Researcher: How does a small protein grip an exposed, largely polar helix, when water competes for every hydrogen bond? That is the problem posed by this heavy-metal-associated domain-containing protein from a Hyphomicrobiaceae bacterium.

The target sequence is: MIAMAASVSAVLTNSLGARVLTLRRRRDRRASAVFSIPALNCEHCVEAIANALYRLDGVEAVHGEPASRLIRVDYFADRADPAGIAEVMAQRGFEGAAQP

The starting 63-residue minibinder is: SEEFMKREAKIQVIKMYELAESGEMPLSDNKRRMLDYQYELAKSKYDYNYYNYYDLKGFILSQ

Predicted starting complex, target first:
């Protein structure tokens, strides 16, 4: 009887944990895009781009490599896409091409 | 002075971060991600660009 009560408790605990994890696994499709930005020529350029991009819904993180003139953007593909990200950067004078 | 403005900007970013952490200033996801980015800059940079704070503040207060 004690063993059966412990088994039922373990099952209920695992079942609740599995339900919570399943609900939190709603599709957040993480993706990355790398952009070549010829105008990326200063240390503060990455900060300006990041500030502009974080205003978009779905941008997770912005990483700059100014020496290589590259920006990598991590985003949620259900809310953002490379074309929209590129447009925001272009509006700020940072036109660039997405890398394959 | 410019040095004063830089120190005040860092203090204000850290304050805003603490308010967001406490739940006193609820933020949408994109506002929170920009705040987190600025908080990391404010904590790590000796020469924090105080224009970042003004941009952040304007965005957080916007609708």
């Amino acid at each position: 009887m004690i063993a059966m009560a412990a088994s039922v408790s373990a099952v209920l605990t695992n079942s609740l944990g599995a339900r919570v994890l399943t609900l939190r696994r709603r599709r957040d499709r993480r993706a990355s895009a790398v952009f070549s930005i010829p105008a990326l020529n200063c240390e503060h350029c990455v900060e300006a781009i990041a500030n502009a991009l974080y205003r978009l819904d779905g941008v997770e993180a912005v990483h700059g490599e100014p020496a290589s003139r590259l920006i990598r953007v991590d985003y949620f593909a259900d809310r953002a896409d490379p074309a929209g990200i590129a447009e925001v950067m272009a509006q700020r004078g940072f036109e660039g091409a997405a890398q394959p | 002075s410019e040095e004063f403005m830089k120190r005040e900007a860092k203090i204000q970013v850290i304050k805003m971060y603490e308010l967001a952490e406490s739940g006193e200033m609820p933020l949408s996801d994109n506002k929170r991600r920009m705040l987190d980015y600025q908080y990391e800059l404010a904590k790590s940079k000796y020469d924090y660009n105080y224009y970042n704070y003004y941009d952040l503040k304007g965005f957080i207060l916007s609708q």

Modeller: All structures and binding effects here are computed, and none is an experimental finding. We compare each design with the reference, the best design so far, initially the starting one.

Researcher: Binder Met34, in helix 2, rests against target Asn51 and Tyr54. Does M34Y preserve binding?

Modeller: Yes, predicted binding is essentially preserved, and the reference stays. Tyrosine covers the same pair. Binder Gln38 and Asn52 lose hydrogen bonds to target Asn51, while binder Asp55 gains one and Phe59 reaches target Tyr54, so the changes may cancel.

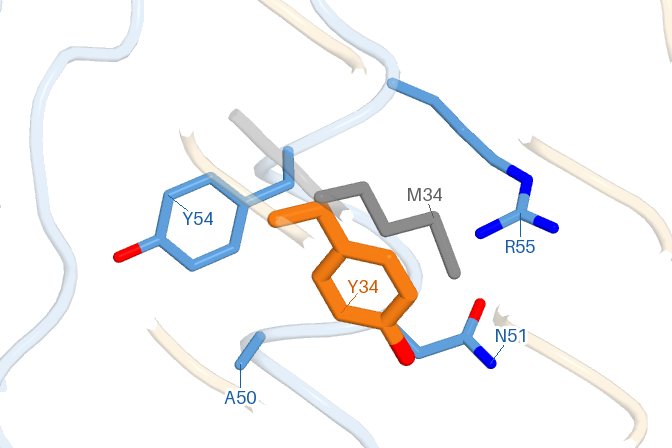
M34Y beside target Asn51 and Tyr54, with the old side chain gray, the new one orange and target residues blue. Here and below, any dashes link polar atoms that lie close in one sampled model; the description keeps to bonds found in a majority of the models.

Researcher: Binder Phe59, in helix 3, lies against target Arg55. How does F59Y alter the interaction?

Modeller: The predicted interaction is diminished. The ring still meets Arg55, but binder Asn30 loses its hydrogen bond to that residue's backbone. Accommodating the hydroxyl may disturb the fit.

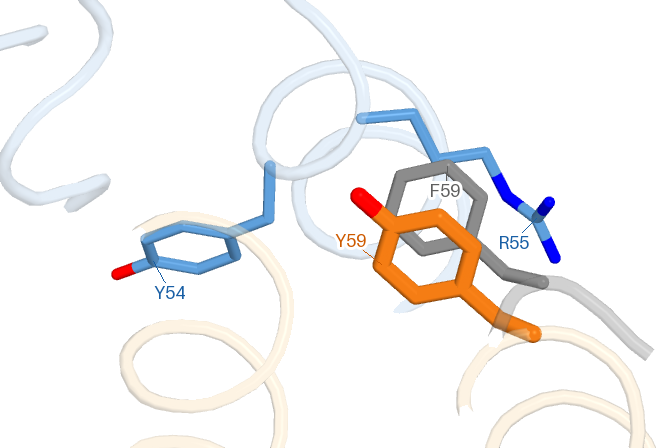
F59Y with target Tyr54 and Arg55.

Researcher: Back to binder Met34, over target Asn51 and Tyr54. Does M34V bind more tightly than the reference?

Modeller: No, predicted binding is much weaker, with no reliable pose. Valine is probably too short to cover that surface, and its branching suits helices poorly.

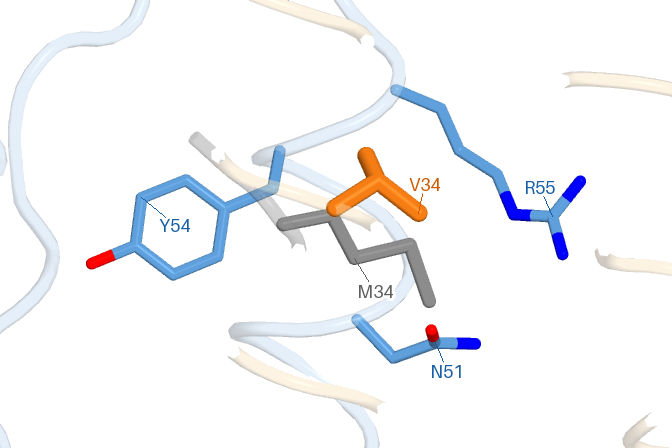
M34V with target Asn51, Tyr54 and Arg55.

Researcher: Binder Arg33, in helix 2, contacts target Tyr54 and Glu60. Should I worry about R33W?

Modeller: Yes, binding is predicted to worsen sharply, and the binder finds no convincing placement. Arginine offers a flexible chain and a positive charge near the glutamate; a rigid, neutral indole presumably replaces neither.

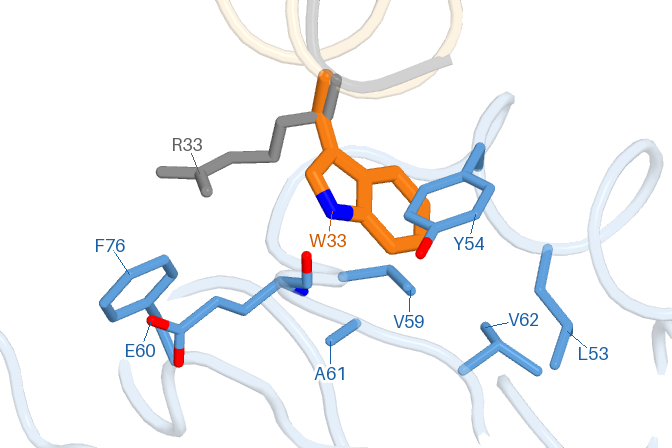
R33W laid onto the earlier pose, with target Tyr54, Glu60 and Phe76.

Researcher: Does binding survive M34F, again replacing the methionine on target Asn51 and Tyr54?

Modeller: It is predicted to be reduced, although phenylalanine touches both residues. Tyrosine held level, so its hydroxyl may offset some cost of a ring here, but the contacts don't show how.

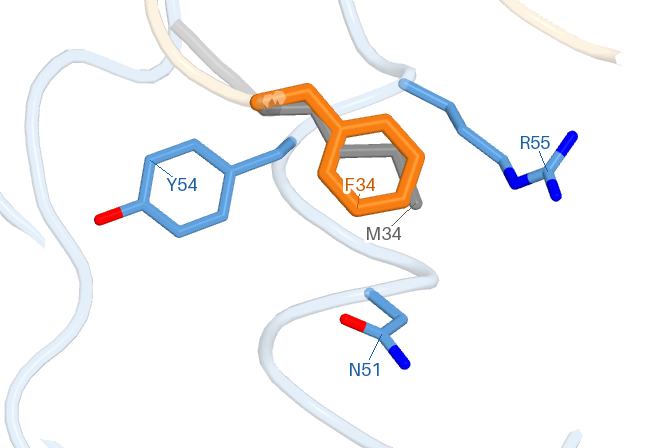
M34F with target Asn51, Tyr54 and Arg55.

Researcher: Binder Tyr37, in helix 2, sits on target Ala50 and Tyr54. What does Y37Q do?

Modeller: It greatly diminishes the predicted interaction, leaving the pose uncertain. The ring likely shields this relatively nonpolar patch from water in a way that a slender amide cannot.

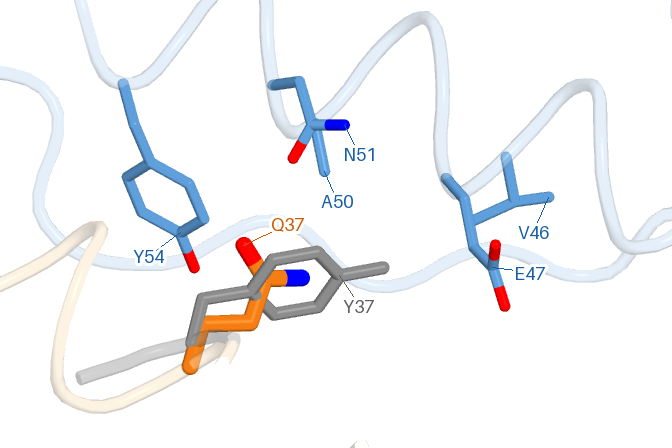
Y37Q with target Ala50, Asn51 and Tyr54.

Researcher: Binder Asp55, in helix 3, makes a salt bridge and a backbone hydrogen bond with target Arg55. Is D55E tighter?

Modeller: Yes, it is predicted to bind more tightly and becomes the reference. The salt bridge remains, though the backbone bond drops out. An extra methylene may let the carboxylate meet the arginine more comfortably.

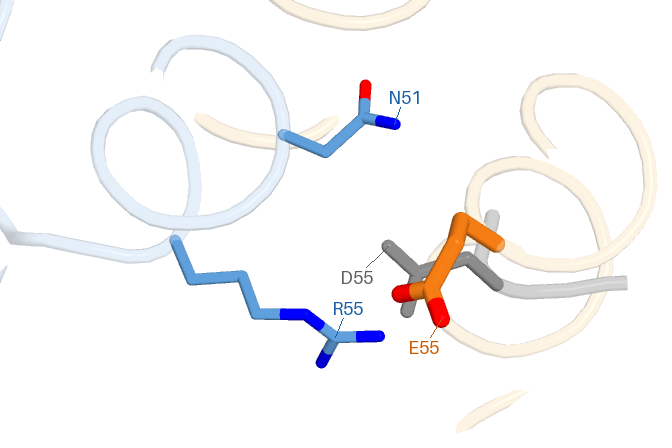
D55E with target Asn51 and Arg55.

Researcher: Binder Asn49, in a loop, leans on target His44. Could N49Q wreck binding?

Modeller: No, it is expected to enhance it, and we carry it forward. Glutamine keeps the contact and adds a hydrogen bond to His44, plausibly through longer reach. Binder Tyr46 now also packs and bonds with that histidine, and Tyr37 meets target Glu47 as binder Leu41 eases away.

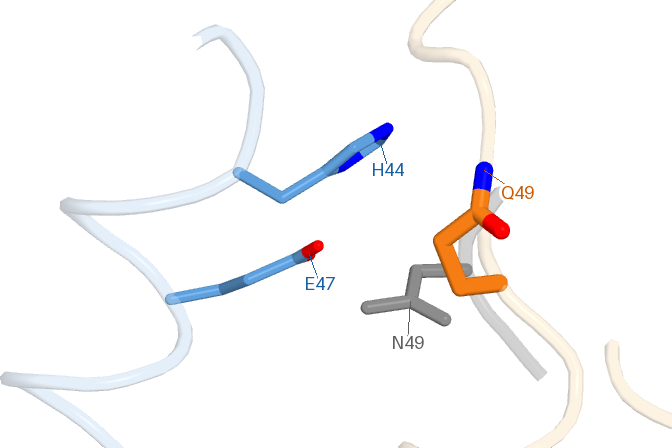
N49Q with target His44 and Glu47.

Researcher: Binder Asn52, in helix 3, hydrogen-bonds to target Glu47 and Asn51 and packs against the former. Is binding preserved with N52Y?

Modeller: No, the predicted loss is large. Tyrosine bonds to target His44 and still lies against Glu47, which binder Leu41 touches again. Both original hydrogen bonds disappear, and the exchange apparently doesn't pay in this setting.

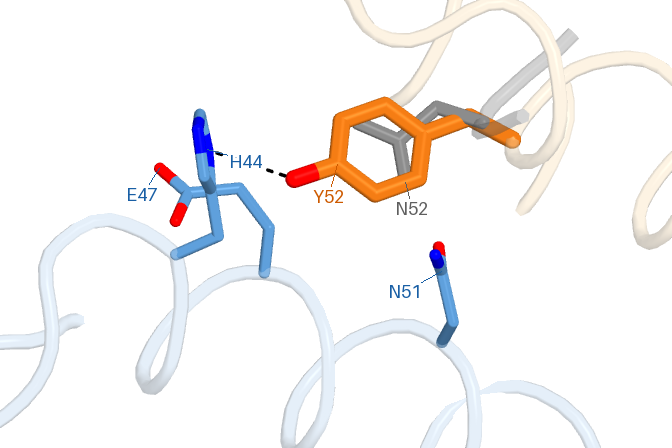
N52Y with target His44, Glu47 and Asn51.

Researcher: How does M34N affect the interaction, given the methionine's contacts with target Asn51 and Tyr54?

Modeller: The modelled interaction is much diminished, without a dependable pose. Both short replacements, polar or nonpolar, fare far worse than the rings, suggesting that this position needs reach and packing surface.

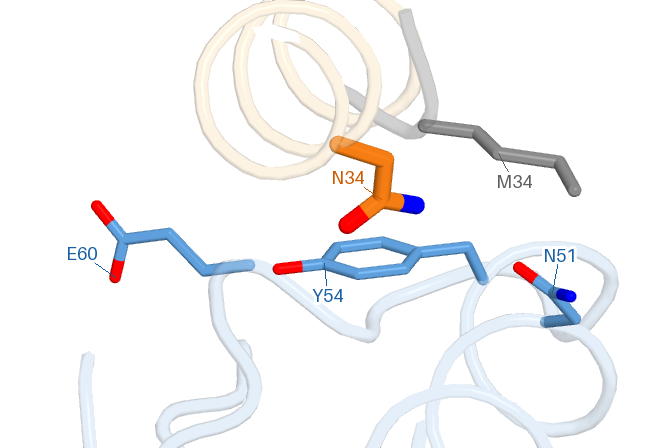
M34N laid onto the earlier pose, with target Asn51, Tyr54 and Glu60.

Researcher: Binder Glu55 forms a salt bridge with target Arg55. Does E55N tighten binding?

Modeller: No, predicted binding is far weaker. Asparagine only grazes the arginine, and binder Gln49 loses target His44. Leu41 regains target Glu47 and a like-charge contact in the binder's loop disappears, without rescuing it. Similarly sized aspartate made the bridge, so lost charge is the likely cause.

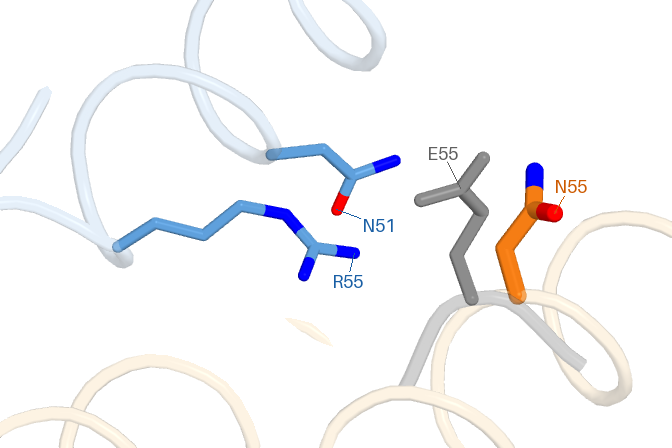
E55N with target Asn51 and Arg55.

Researcher: Binder Leu41, in helix 2, now just brushes target Glu47. Is L41S a risk?

Modeller: Yes, binding is predicted to suffer badly, and no trustworthy pose emerges. So light a contact doesn't explain that. Leucine may support the binder's own helix and packing.

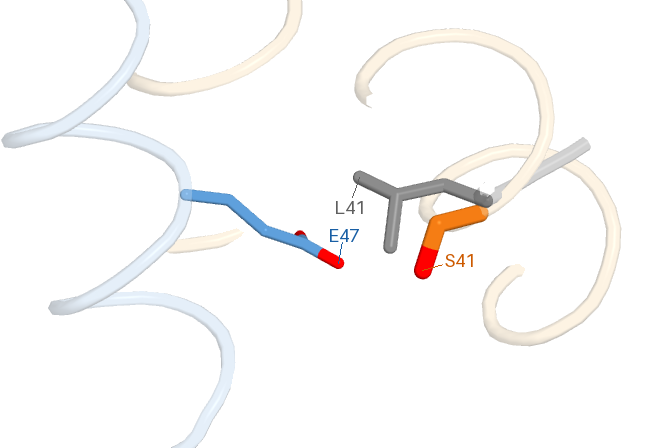
L41S with target Glu47.

Researcher: Binder Gln38, in helix 2, hydrogen-bonds to target Asn51. Does Q38N retain binding?

Modeller: Predicted binding is retained and improved, giving a new reference. The hydrogen bond persists, so the contacts offer no clear explanation. A shorter amide may have less flexibility to give up on binding.

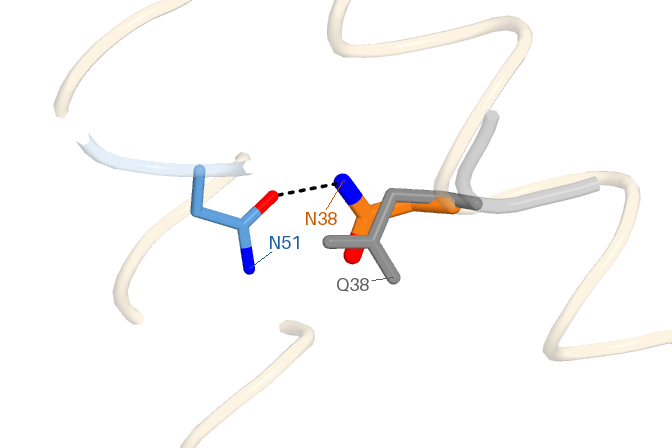
Q38N with target Asn51.

Researcher: In this reference, binder Asn52 hydrogen-bonds only to target Glu47. What does N52Y do here?

Modeller: The predicted interaction is enhanced, and we keep the mutation. Tyrosine bonds to the backbone of target His44 and packs against Glu47, while binder Tyr37 gains target Asn51. Binder Tyr46 loses a hydrogen bond to Glu47, and binder Glu55 loses its salt bridge.

Only Q38N separates this design from the earlier N52Y, so the mutations depend on each other. Perhaps Asn52 is cheaper to replace once it no longer bonds to target Asn51.

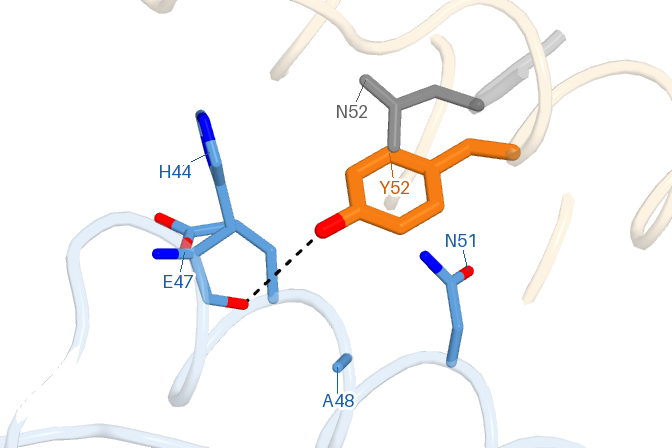
N52Y with target His44, Glu47, Ala48 and Asn51.

Researcher: Binder Gln49 packs and hydrogen-bonds with target His44. Does the reversal, Q49N, bind more tightly?

Modeller: No, modelled binding is weaker. Asparagine makes no lasting target contact, and binder Tyr46 lets go of target His44 and Glu47. Binder Lys45 gains a salt bridge and Tyr52 a hydrogen bond to Glu47, evidently not enough. Glutamine's length seems to secure the loop.

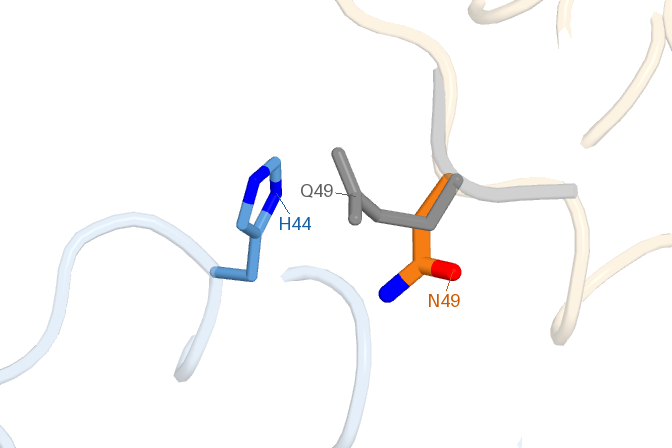
Q49N with target His44.

Researcher: Should I be concerned about F59R, replacing the binder ring that lies on target Arg55?

Modeller: Yes, a steep decline is predicted. The pose shifts, and the arginine merely skims target Tyr54 through Asp57. Binder Asn30 loses its bond to the target backbone, and Tyr37 loses target Glu47 and Asn51. Lost ring packing and repulsion between arginines are plausible causes.

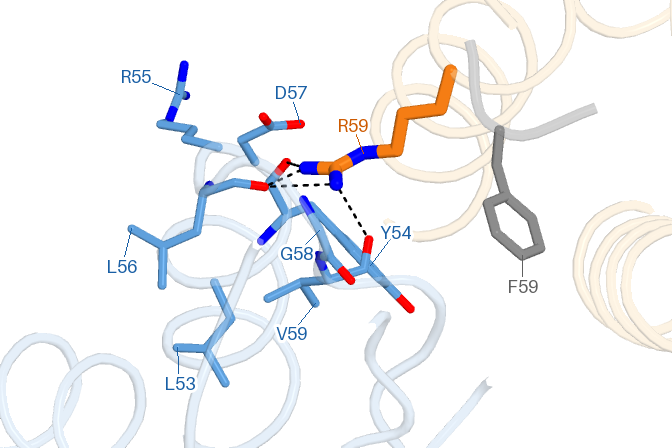
F59R with target Tyr54, Arg55, Leu56 and Asp57, the old binder laid onto the new pose.

Researcher: Binder Asp47, in the loop, sits near the like charge of target Glu43. Does D47E preserve binding?

Modeller: No, predicted binding is reduced. Glutamate leaves Glu43 but makes only glancing contact with target His44. The contacts don't explain the loss; aspartate may suit the loop's shape better.

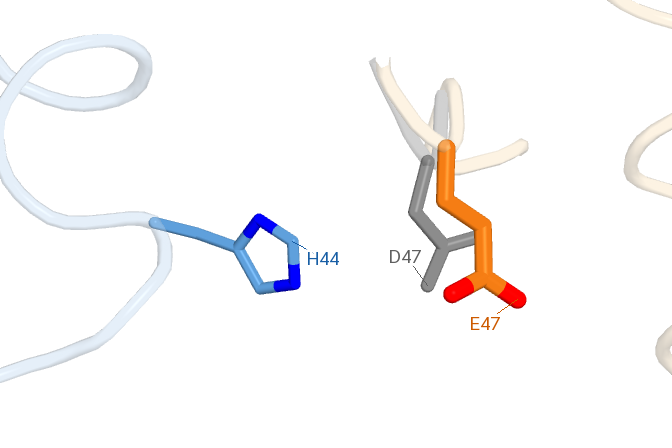
D47E with target His44.

Researcher: Which design is best overall?

Modeller: The one carrying Q38N/N49Q/N52Y/D55E. It has a confidently modelled interface and is predicted to bind far better than the start.

Its sequence is: SEEFMKREAKIQVIKMYELAESGEMPLSDNKRRMLDYNYELAKSKYDYQYYYYYELKGFILSQ

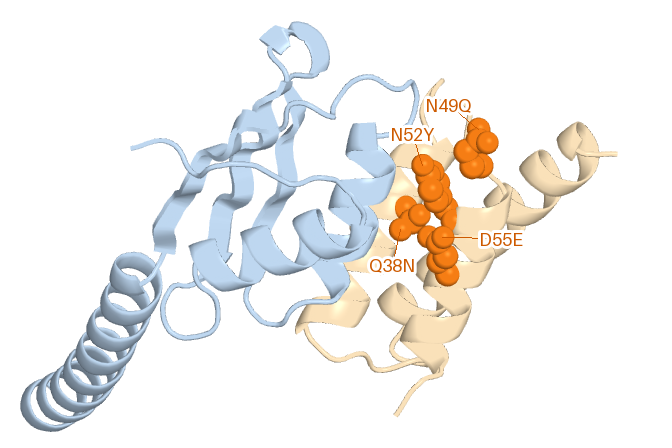
The final complex, with the target pale blue, the binder pale orange and side chains that differ from the start as orange spheres.

Researcher: What does this target want from a binder?

Modeller: The predictions favor broad cover over target Ala50, Asn51 and Tyr54, supplied by binder Tyr37 and a long side chain at 34, methionine or tyrosine. Binder Arg33 suits target Tyr54 and Glu60, and the short amide of binder Asn38 suits target Asn51.

Around target His44, they favor binder Tyr46, Gln49 and Tyr52, the last only alongside Asn38. Around target Arg55, they favor binder Phe59, a backbone bond from Asn30 and an acid at binder position 55, preferably glutamate, although the final design shows a backbone hydrogen bond there instead of the salt bridge.

On the binder, they argue against short side chains at 34, tryptophan at 33, glutamine at 37, and a hydroxyl or positive charge at 59. They also favor keeping Leu41 and Asp47, however unpromising their contacts look.